# Substitutions in a minibinder against a Nitrososphaera protein

The target was the Nitrososphaera output domain-containing protein.

Target sequence: MFVSLYSDTPPMESKPHRGQRRQQQAIADAILANIKEIFGWNVYDMMTRKIMENYLNNKIDIRTAIVEHPAVFERAFIGLIGPLGEKFLADVCEKVQSELDLDQSTRYSKAGDLAKYIRTASNSSSAA

Starting minibinder: MSEEERLRELANEDFERAFRRFRDIARRSGKPEERAEQLRQFESILRQFIEEELERARREERR

Structure prediction before any mutation:
């Protein structure tokens, strides 16, 4: 049991803050906005419905998947559109990084990177 | 002019824009053979999504 739950204020060293969660939501929104811009509303709607049906069991929406289960969203997206999905996400994250003025030290380079990208980018913005 | 025809026209415009973006992205990385195969897979997947949605719209028109 690793629950470090104290009744007192827990240490701040590794736990995400509310500011980081809000930043993670902002990053997710920017990712979705860029996907919508590139695919257009009609194709975007088709894609997100397929992801929800086939990978998310229609239990959570796409935005929540990116924030709370980014690796699942990433696998679903790449599984849906094929290996180019990896390169597409790298392009989208590059644009999000510029749009939100995020730290250059974290980049999406390959499949598997999305969760780390979101965590690191939100931590860097919170520090600034 | 049916709703299916309009939806097809809008979806095709969206597809062409997305395909151009993916082509540009693919050119920045990977071997040429891998790029061509990835683009074919993307095109096939996306065209199938569009046809499935149009089939749903056609069924709704028939009721």
């Amino acid at each position: 049991m690793f629950v470090s739950l104290y009744s007192d204020t827990p240490p701040m060293e590794s736990k995400p803050h509310r500011g980081q969660r809000r930043q993670q939501q902002a990053i997710a929104d920017a990712i979705l906005a860029n996907i919508k811009e590139i695919f257009g509303w009609n194709v975007y709607d088709m894609m997100t419905r397929k992801i929800m049906e086939n990978y998310l069991n229609n239990k959570i929406d796409i935005r929540t998947a990116i924030v709370e289960h980014p690796a699942v969203f990433e696998r679903a997206f790449i599984g849906l559109i094929g290996p180019l999905g990896e390169k597409f996400l790298a392009d989208v994250c590059e644009k999000v990084q510029s749009e939100l003025d995020l730290d250059q030290s974290t980049r999406y380079s390959k499949a598997g990177d999305l969760a780390k990208y979101i965590r690191t980018a939100s931590n860097s913005s919170s520090a600034a | 002019m049916s709703e299916e025809e309009r939806l097809r026209e809008l979806a095709n415009e969206d597809f062409e824009r997305a395909f151009r973006r993916f082509r540009d992205i693919a050119r920045r990385s990977g071997k040429p053979e891998e790029r061509a195969e990835q683009l074919r897979q993307f095109e096939s997947i996306l065209r199938q999504f569009i046809e499935e949605e149009l089939e749903r719209a056609r069924r709704e028109e028939r009721r």

Every structure and effect described here came from comparing computer predictions, and none was measured.

1. Changing the binder's Gly30 to Val was expected to enhance affinity greatly. Gly30, in the loop between the two binder helices, had no steady contact with the target, and valine only grazed the target's Leu84 and Lys87. Farther away, binder Leu7 and Ile50 picked up contacts with target Met46 and Val43, while salt bridges to target Asp91 and Lys50 were lost. Valine's own contacts seemed too light to explain the gain, so it may have worked by restricting a flexible loop. This mutant became the parent.

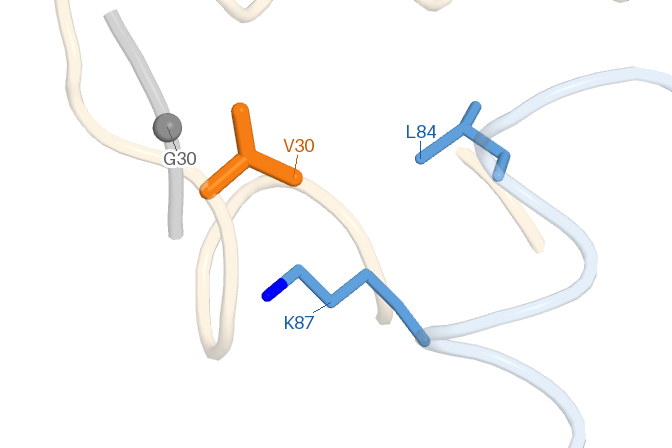
Gly30 to Val near target Leu84 and Lys87, with the old side chain in gray, the new one in orange and target residues in blue. In every panel, a dashed line is a polar contact in that particular model; some don't hold up in repeat predictions, and the text doesn't count them.

2. With Leu7 to Trp and Ala18 to Leu, both in the first helix, the design scored below the parent. Leu7 had rested against target Met46, but tryptophan found no steady partner. Leu18 touched the same target residues as alanine had, Ile38 and Phe39, and binder Asp14 lost its hydrogen bonds to the backbone of target Asn42 and Val43. The added bulk may have unsettled this end of the helix, though neither substitution could be blamed alone.

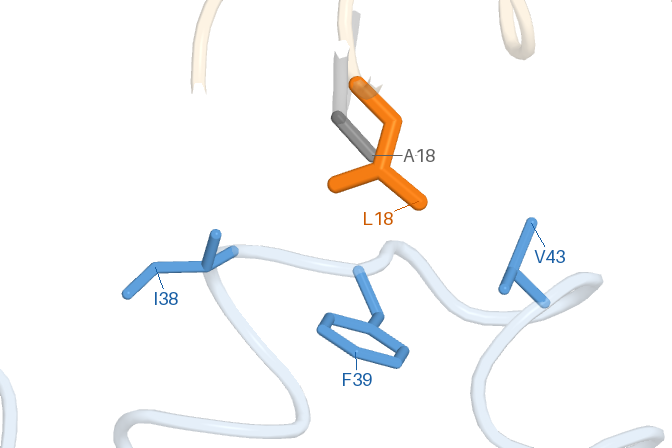
Ala18 to Leu, with target Ile38, Phe39 and Val43.

3. Ile25 to Gln was expected to give a weaker binder. Isoleucine, in the first helix, lay against the target's Lys87 and Phe88. Glutamine kept both contacts and added a hydrogen bond to target Asp91, while binder Leu7 lost its contact with target Met46. An exposed hydrogen bond probably did not make up for placing a polar amide beside an aromatic ring and the hydrocarbon stem of a lysine.

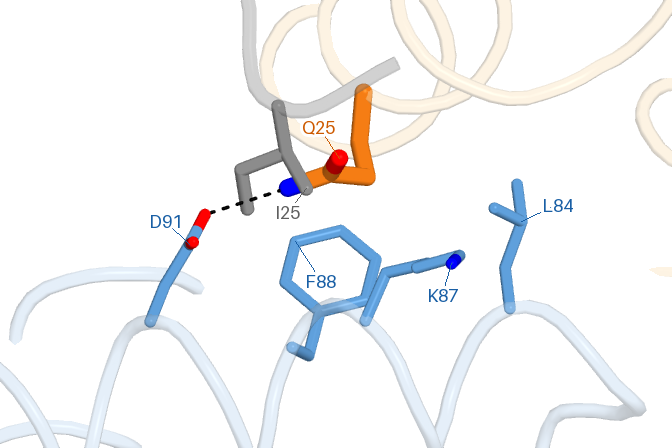
Ile25 to Gln among target Leu84, Lys87, Phe88 and Asp91.

4. Replacing Ile50 with Phe, in the second helix, was expected to reduce affinity sharply. Isoleucine had touched both Val43 and Met46 of the target, whereas phenylalanine reached only Met46. Binder Asp14 also lost hydrogen bonds to target Asn42 and Val43, which suggested that the rigid ring fitted poorly and disturbed the neighboring polar contacts.

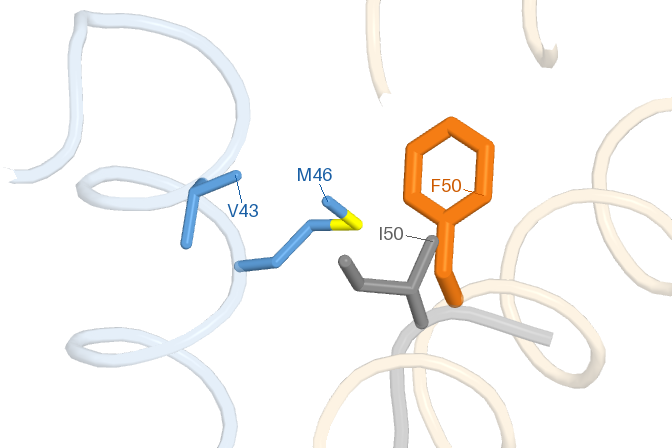
Ile50 to Phe beside target Val43 and Met46.

5. The mutant carrying Leu7 to Ile and Arg28 to Leu scored far below the parent. Both positions lost their hold: Ile7 no longer reached target Met46, and the uncharged Leu28 could not replace arginine's salt bridge to target Asp91. Binder Glu52 and Glu53 formed salt bridges to target Lys50 and Arg49, but these did not rescue the design. How the loss divided between the substitutions was unclear.

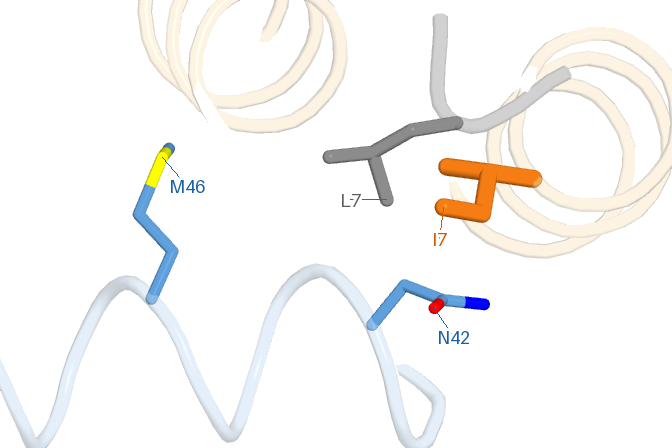
Leu7 to Ile, with target Asn42 and Met46.

6. Ile25 to Phe together with Arg56 to Lys was expected to make a much weaker binder. Phe25 kept the contacts with target Lys87 and Phe88 and extended to Asp91. In the second helix, Arg56 had formed a salt bridge with the target's Glu53, whereas lysine sat near the like-charged target Arg49. That repulsion could have hurt, as could crowding by the ring, since binder Leu39 lost its contact with target Leu84.

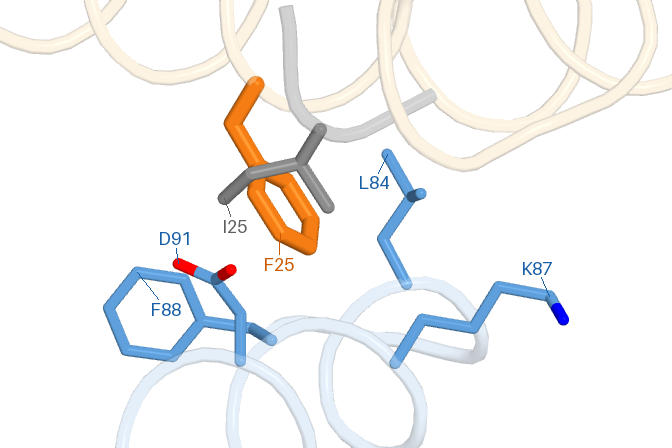
Ile25 to Phe, with target Leu84, Lys87, Phe88 and Asp91.

7. Ala11 to Glu was expected to reduce affinity. Alanine, in the first helix, lightly touched target Asn42, Val43 and Met46, and glutamate brushed only the first two. Nearby, binder Leu7 lost target Met46, and binder Asp14 lost a hydrogen bond to the backbone of target Asn42. A negative charge with no partner, close to Asp14 and to a largely nonpolar patch, was a plausible cause.

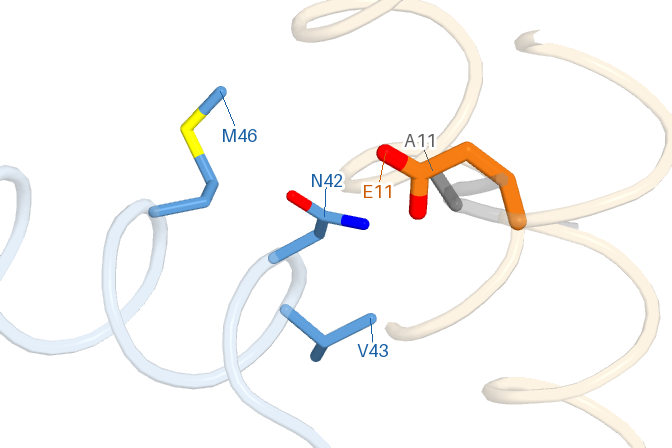
Ala11 to Glu near target Asn42, Val43 and Met46.

8. Combining Asp14 to Phe with Leu46 to Met gave a design that scored below the parent. Asp14 had hydrogen bonded to the side chain of target Asn42 and to the backbone of Asn42 and Val43, near the start of a target helix, where a carboxylate can satisfy exposed backbone amides. Phenylalanine traded those bonds for nonpolar contacts with target Phe39 and Val43. The binder's new Met46 touched target Phe39 just as leucine had, so the missing hydrogen bonds were the likelier cause, though this was not tested separately.

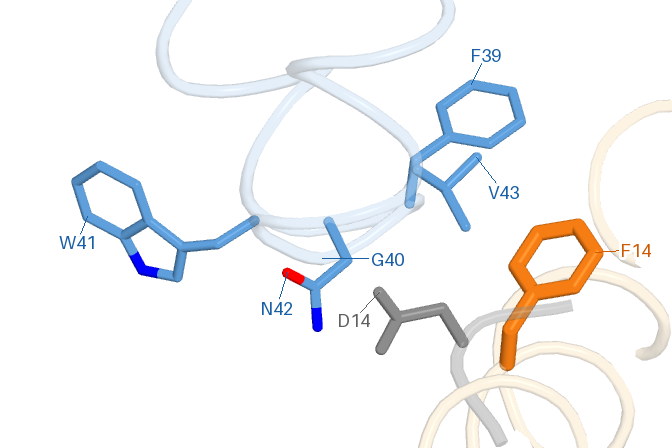
Asp14 to Phe alongside target Phe39, Gly40, Trp41, Asn42 and Val43.

9. Ala26 to Glu scored far below the parent. Alanine, late in the first helix, made only glancing contact with target Leu84. With glutamate there, the prediction could not place the binder reliably, leaving no new contacts to interpret. A longer, charged side chain may have been hard to accommodate next to that leucine.

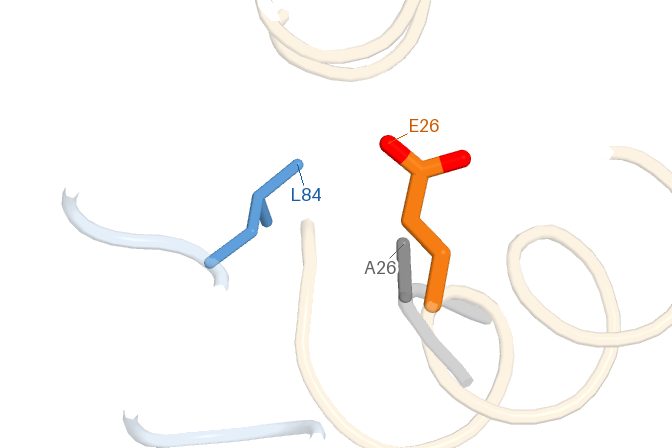
Ala26 to Glu beside target Leu84.

10. Phe22 to His was expected to leave affinity about the same. Phenylalanine, in the first helix, sat in a hydrophobic cluster formed by target Ile38, Phe39, Ile81, Leu84 and Phe88. Histidine lost the two isoleucines but held the others. Its flat ring apparently filled enough of the space despite being smaller and more polar. The parent kept Phe22.

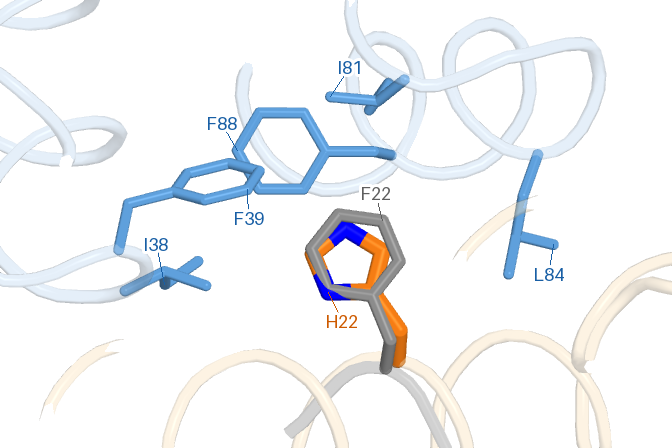
Phe22 to His among target Ile38, Phe39, Ile81, Leu84 and Phe88.

11. Swapping Phe49 for Leu was expected to yield a stronger binder. Phenylalanine, in the second helix, touched target Met46, Met47, Lys50 and Leu80, and leucine kept all but Leu80. Binder Ala11 now packed against target Met46, and binder Glu52 and Glu53 paired with target Lys50 and Arg49. Those salt bridges had also appeared in lower-scoring mutants, so the gain may have owed more to the smaller side chain letting the helices settle. Leu49 joined Val30 in the new parent.

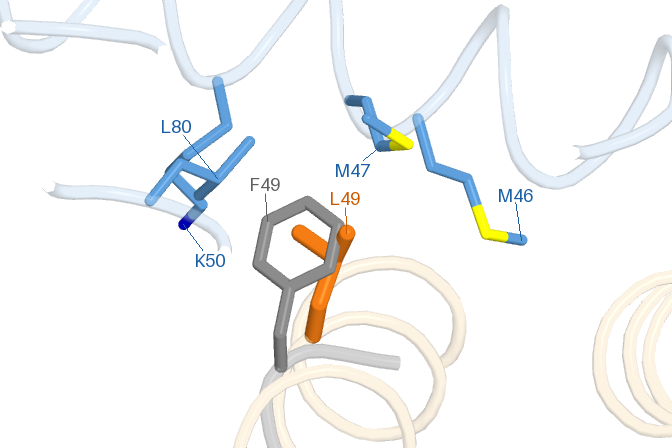
Phe49 to Leu, with target Met46, Met47, Lys50 and Leu80.

12. Leu7 to Ile, this time with Phe15 to Tyr, was expected to reduce affinity substantially. Leu7 had touched target Asn42 and Met46, and Phe15 had skimmed target Val43, but neither replacement made steady contact. Binder Asp14 also lost a hydrogen bond to target Asn42. Isoleucine branches closer to the backbone than leucine and may have been the wrong shape here, although the tyrosine's added hydroxyl could also have contributed.

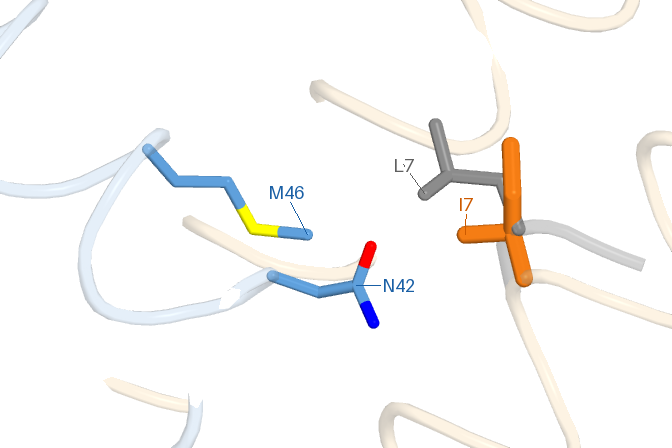
Leu7 to Ile near target Asn42 and Met46.

13. Leu39 to Trp and Leu46 to Phe, both in the second helix, were expected to produce a far weaker binder. Tryptophan gave up leucine's contact with target Leu84, and Phe46 shifted from target Ile81 to Val43. In the first helix, Leu7 and Ala11 both lost target Met46. Together, the larger rings may have wedged the binder away from the surface.

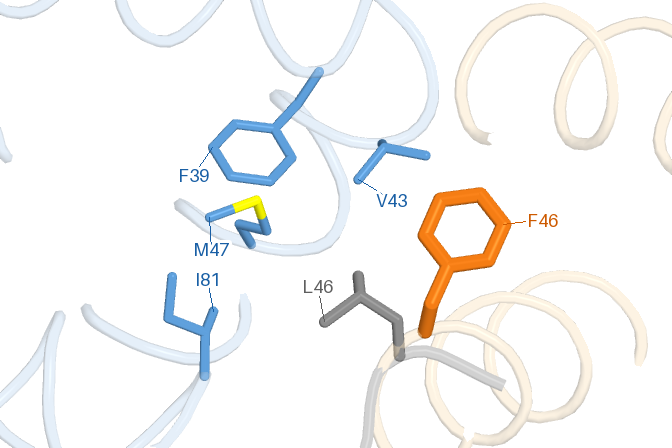
Leu46 to Phe among target Phe39, Val43, Met47 and Ile81.

14. Phe42 to Leu scored about level with the parent. Phenylalanine, in the second helix, lay against target Phe39 and Ile81, while leucine touched Ile81 and Leu84. Binder Leu46 picked up the contact with target Phe39, so the hydrophobic patch stayed covered, which probably explained the tolerance. Phe42 was retained.

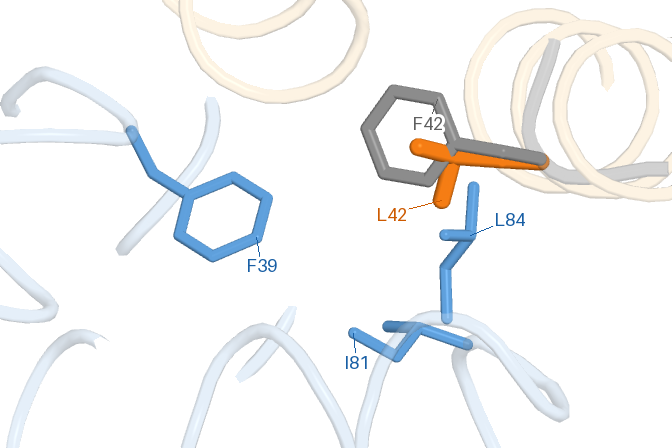
Phe42 to Leu, with target Phe39, Ile81 and Leu84.

15. The pair Ala11 to Met and Asp14 to Glu was expected to enhance affinity. Alanine had packed against target Met46 alone, whereas methionine also reached Asn42 and Val43. Glu14 kept aspartate's hydrogen bonds to target Asn42 and added one to the backbone of Val43. Elsewhere, binder Leu7 lost target Met46, and binder Leu49 traded target Met47 for Leu80. Flexible nonpolar filling beside a preserved carboxylate seemed to suit this site, although neither substitution could be credited alone. Both were carried into the parent.

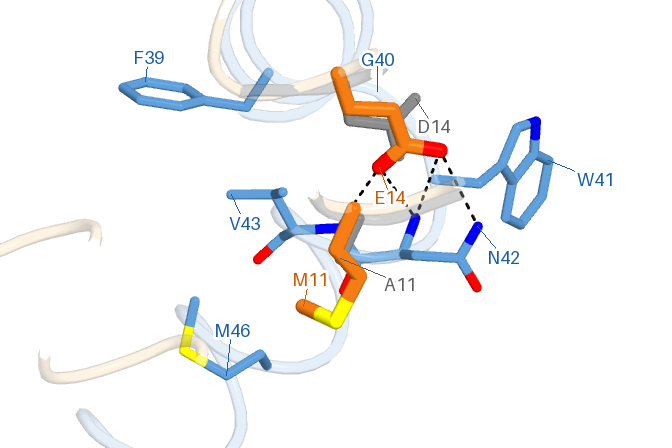
Ala11 to Met and Asp14 to Glu, with target Phe39, Gly40, Trp41, Asn42, Val43 and Met46.

16. Changing Leu49 to Trp gave a mutant that scored below the parent. Tryptophan kept leucine's contacts with target Met46, Lys50 and Leu80 and added a hydrogen bond to the backbone of Leu80, so the contacts did not explain the drop. Since leucine had also outscored phenylalanine here, the position probably accommodated an aliphatic side chain more easily than a large ring. The substitution was not kept.

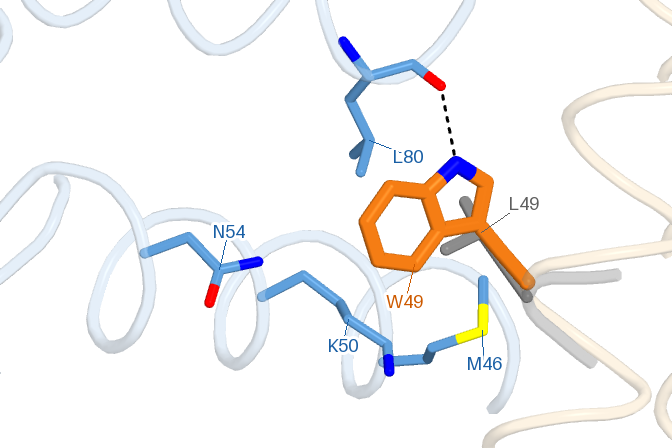
Leu49 to Trp among target Met46, Lys50, Asn54 and Leu80.

The best design was mutant 15, which carried Gly30 to Val, Phe49 to Leu, Ala11 to Met and Asp14 to Glu. It had a confidently predicted interface and was expected to be a much stronger binder than the starting design.

Final sequence: MSEEERLRELMNEEFERAFRRFRDIARRSVKPEERAEQLRQFESILRQLIEEELERARREERR

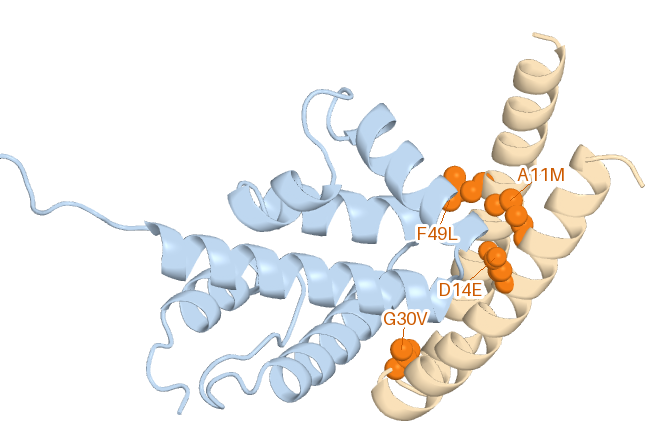
The final complex, with the target in pale blue, the binder in pale orange and the side chains that differ from the start as orange spheres.

Overall, the predictions favored a binder that covered the target's hydrophobic surface with modestly sized side chains. Binder positions 22, 25, 39, 42 and 46 covered target Phe39, Ile81, Leu84 and Phe88, with His tolerated at 22 and Leu at 42, and Ile preferred to Gln at 25. Around target Val43 and Met46, the best design had Met11, Leu49 and Ile50, with Leu7 nearby. The favored polar features were a carboxylate at binder position 14, facing target Asn42 and Val43, and Arg28 opposite target Asp91, though both were only changed alongside other positions. In the loop, Val30 was strongly preferred to glycine.

The predictions disfavored glutamate at binder positions 11 and 26, large rings at 49 and 50, and every paired substitution that replaced Leu7 or introduced an aromatic residue at 14, 25, 39 or 46. An extra hydrogen bond or salt bridge at the edge was not enough to raise predicted affinity when the nonpolar fit appeared to suffer.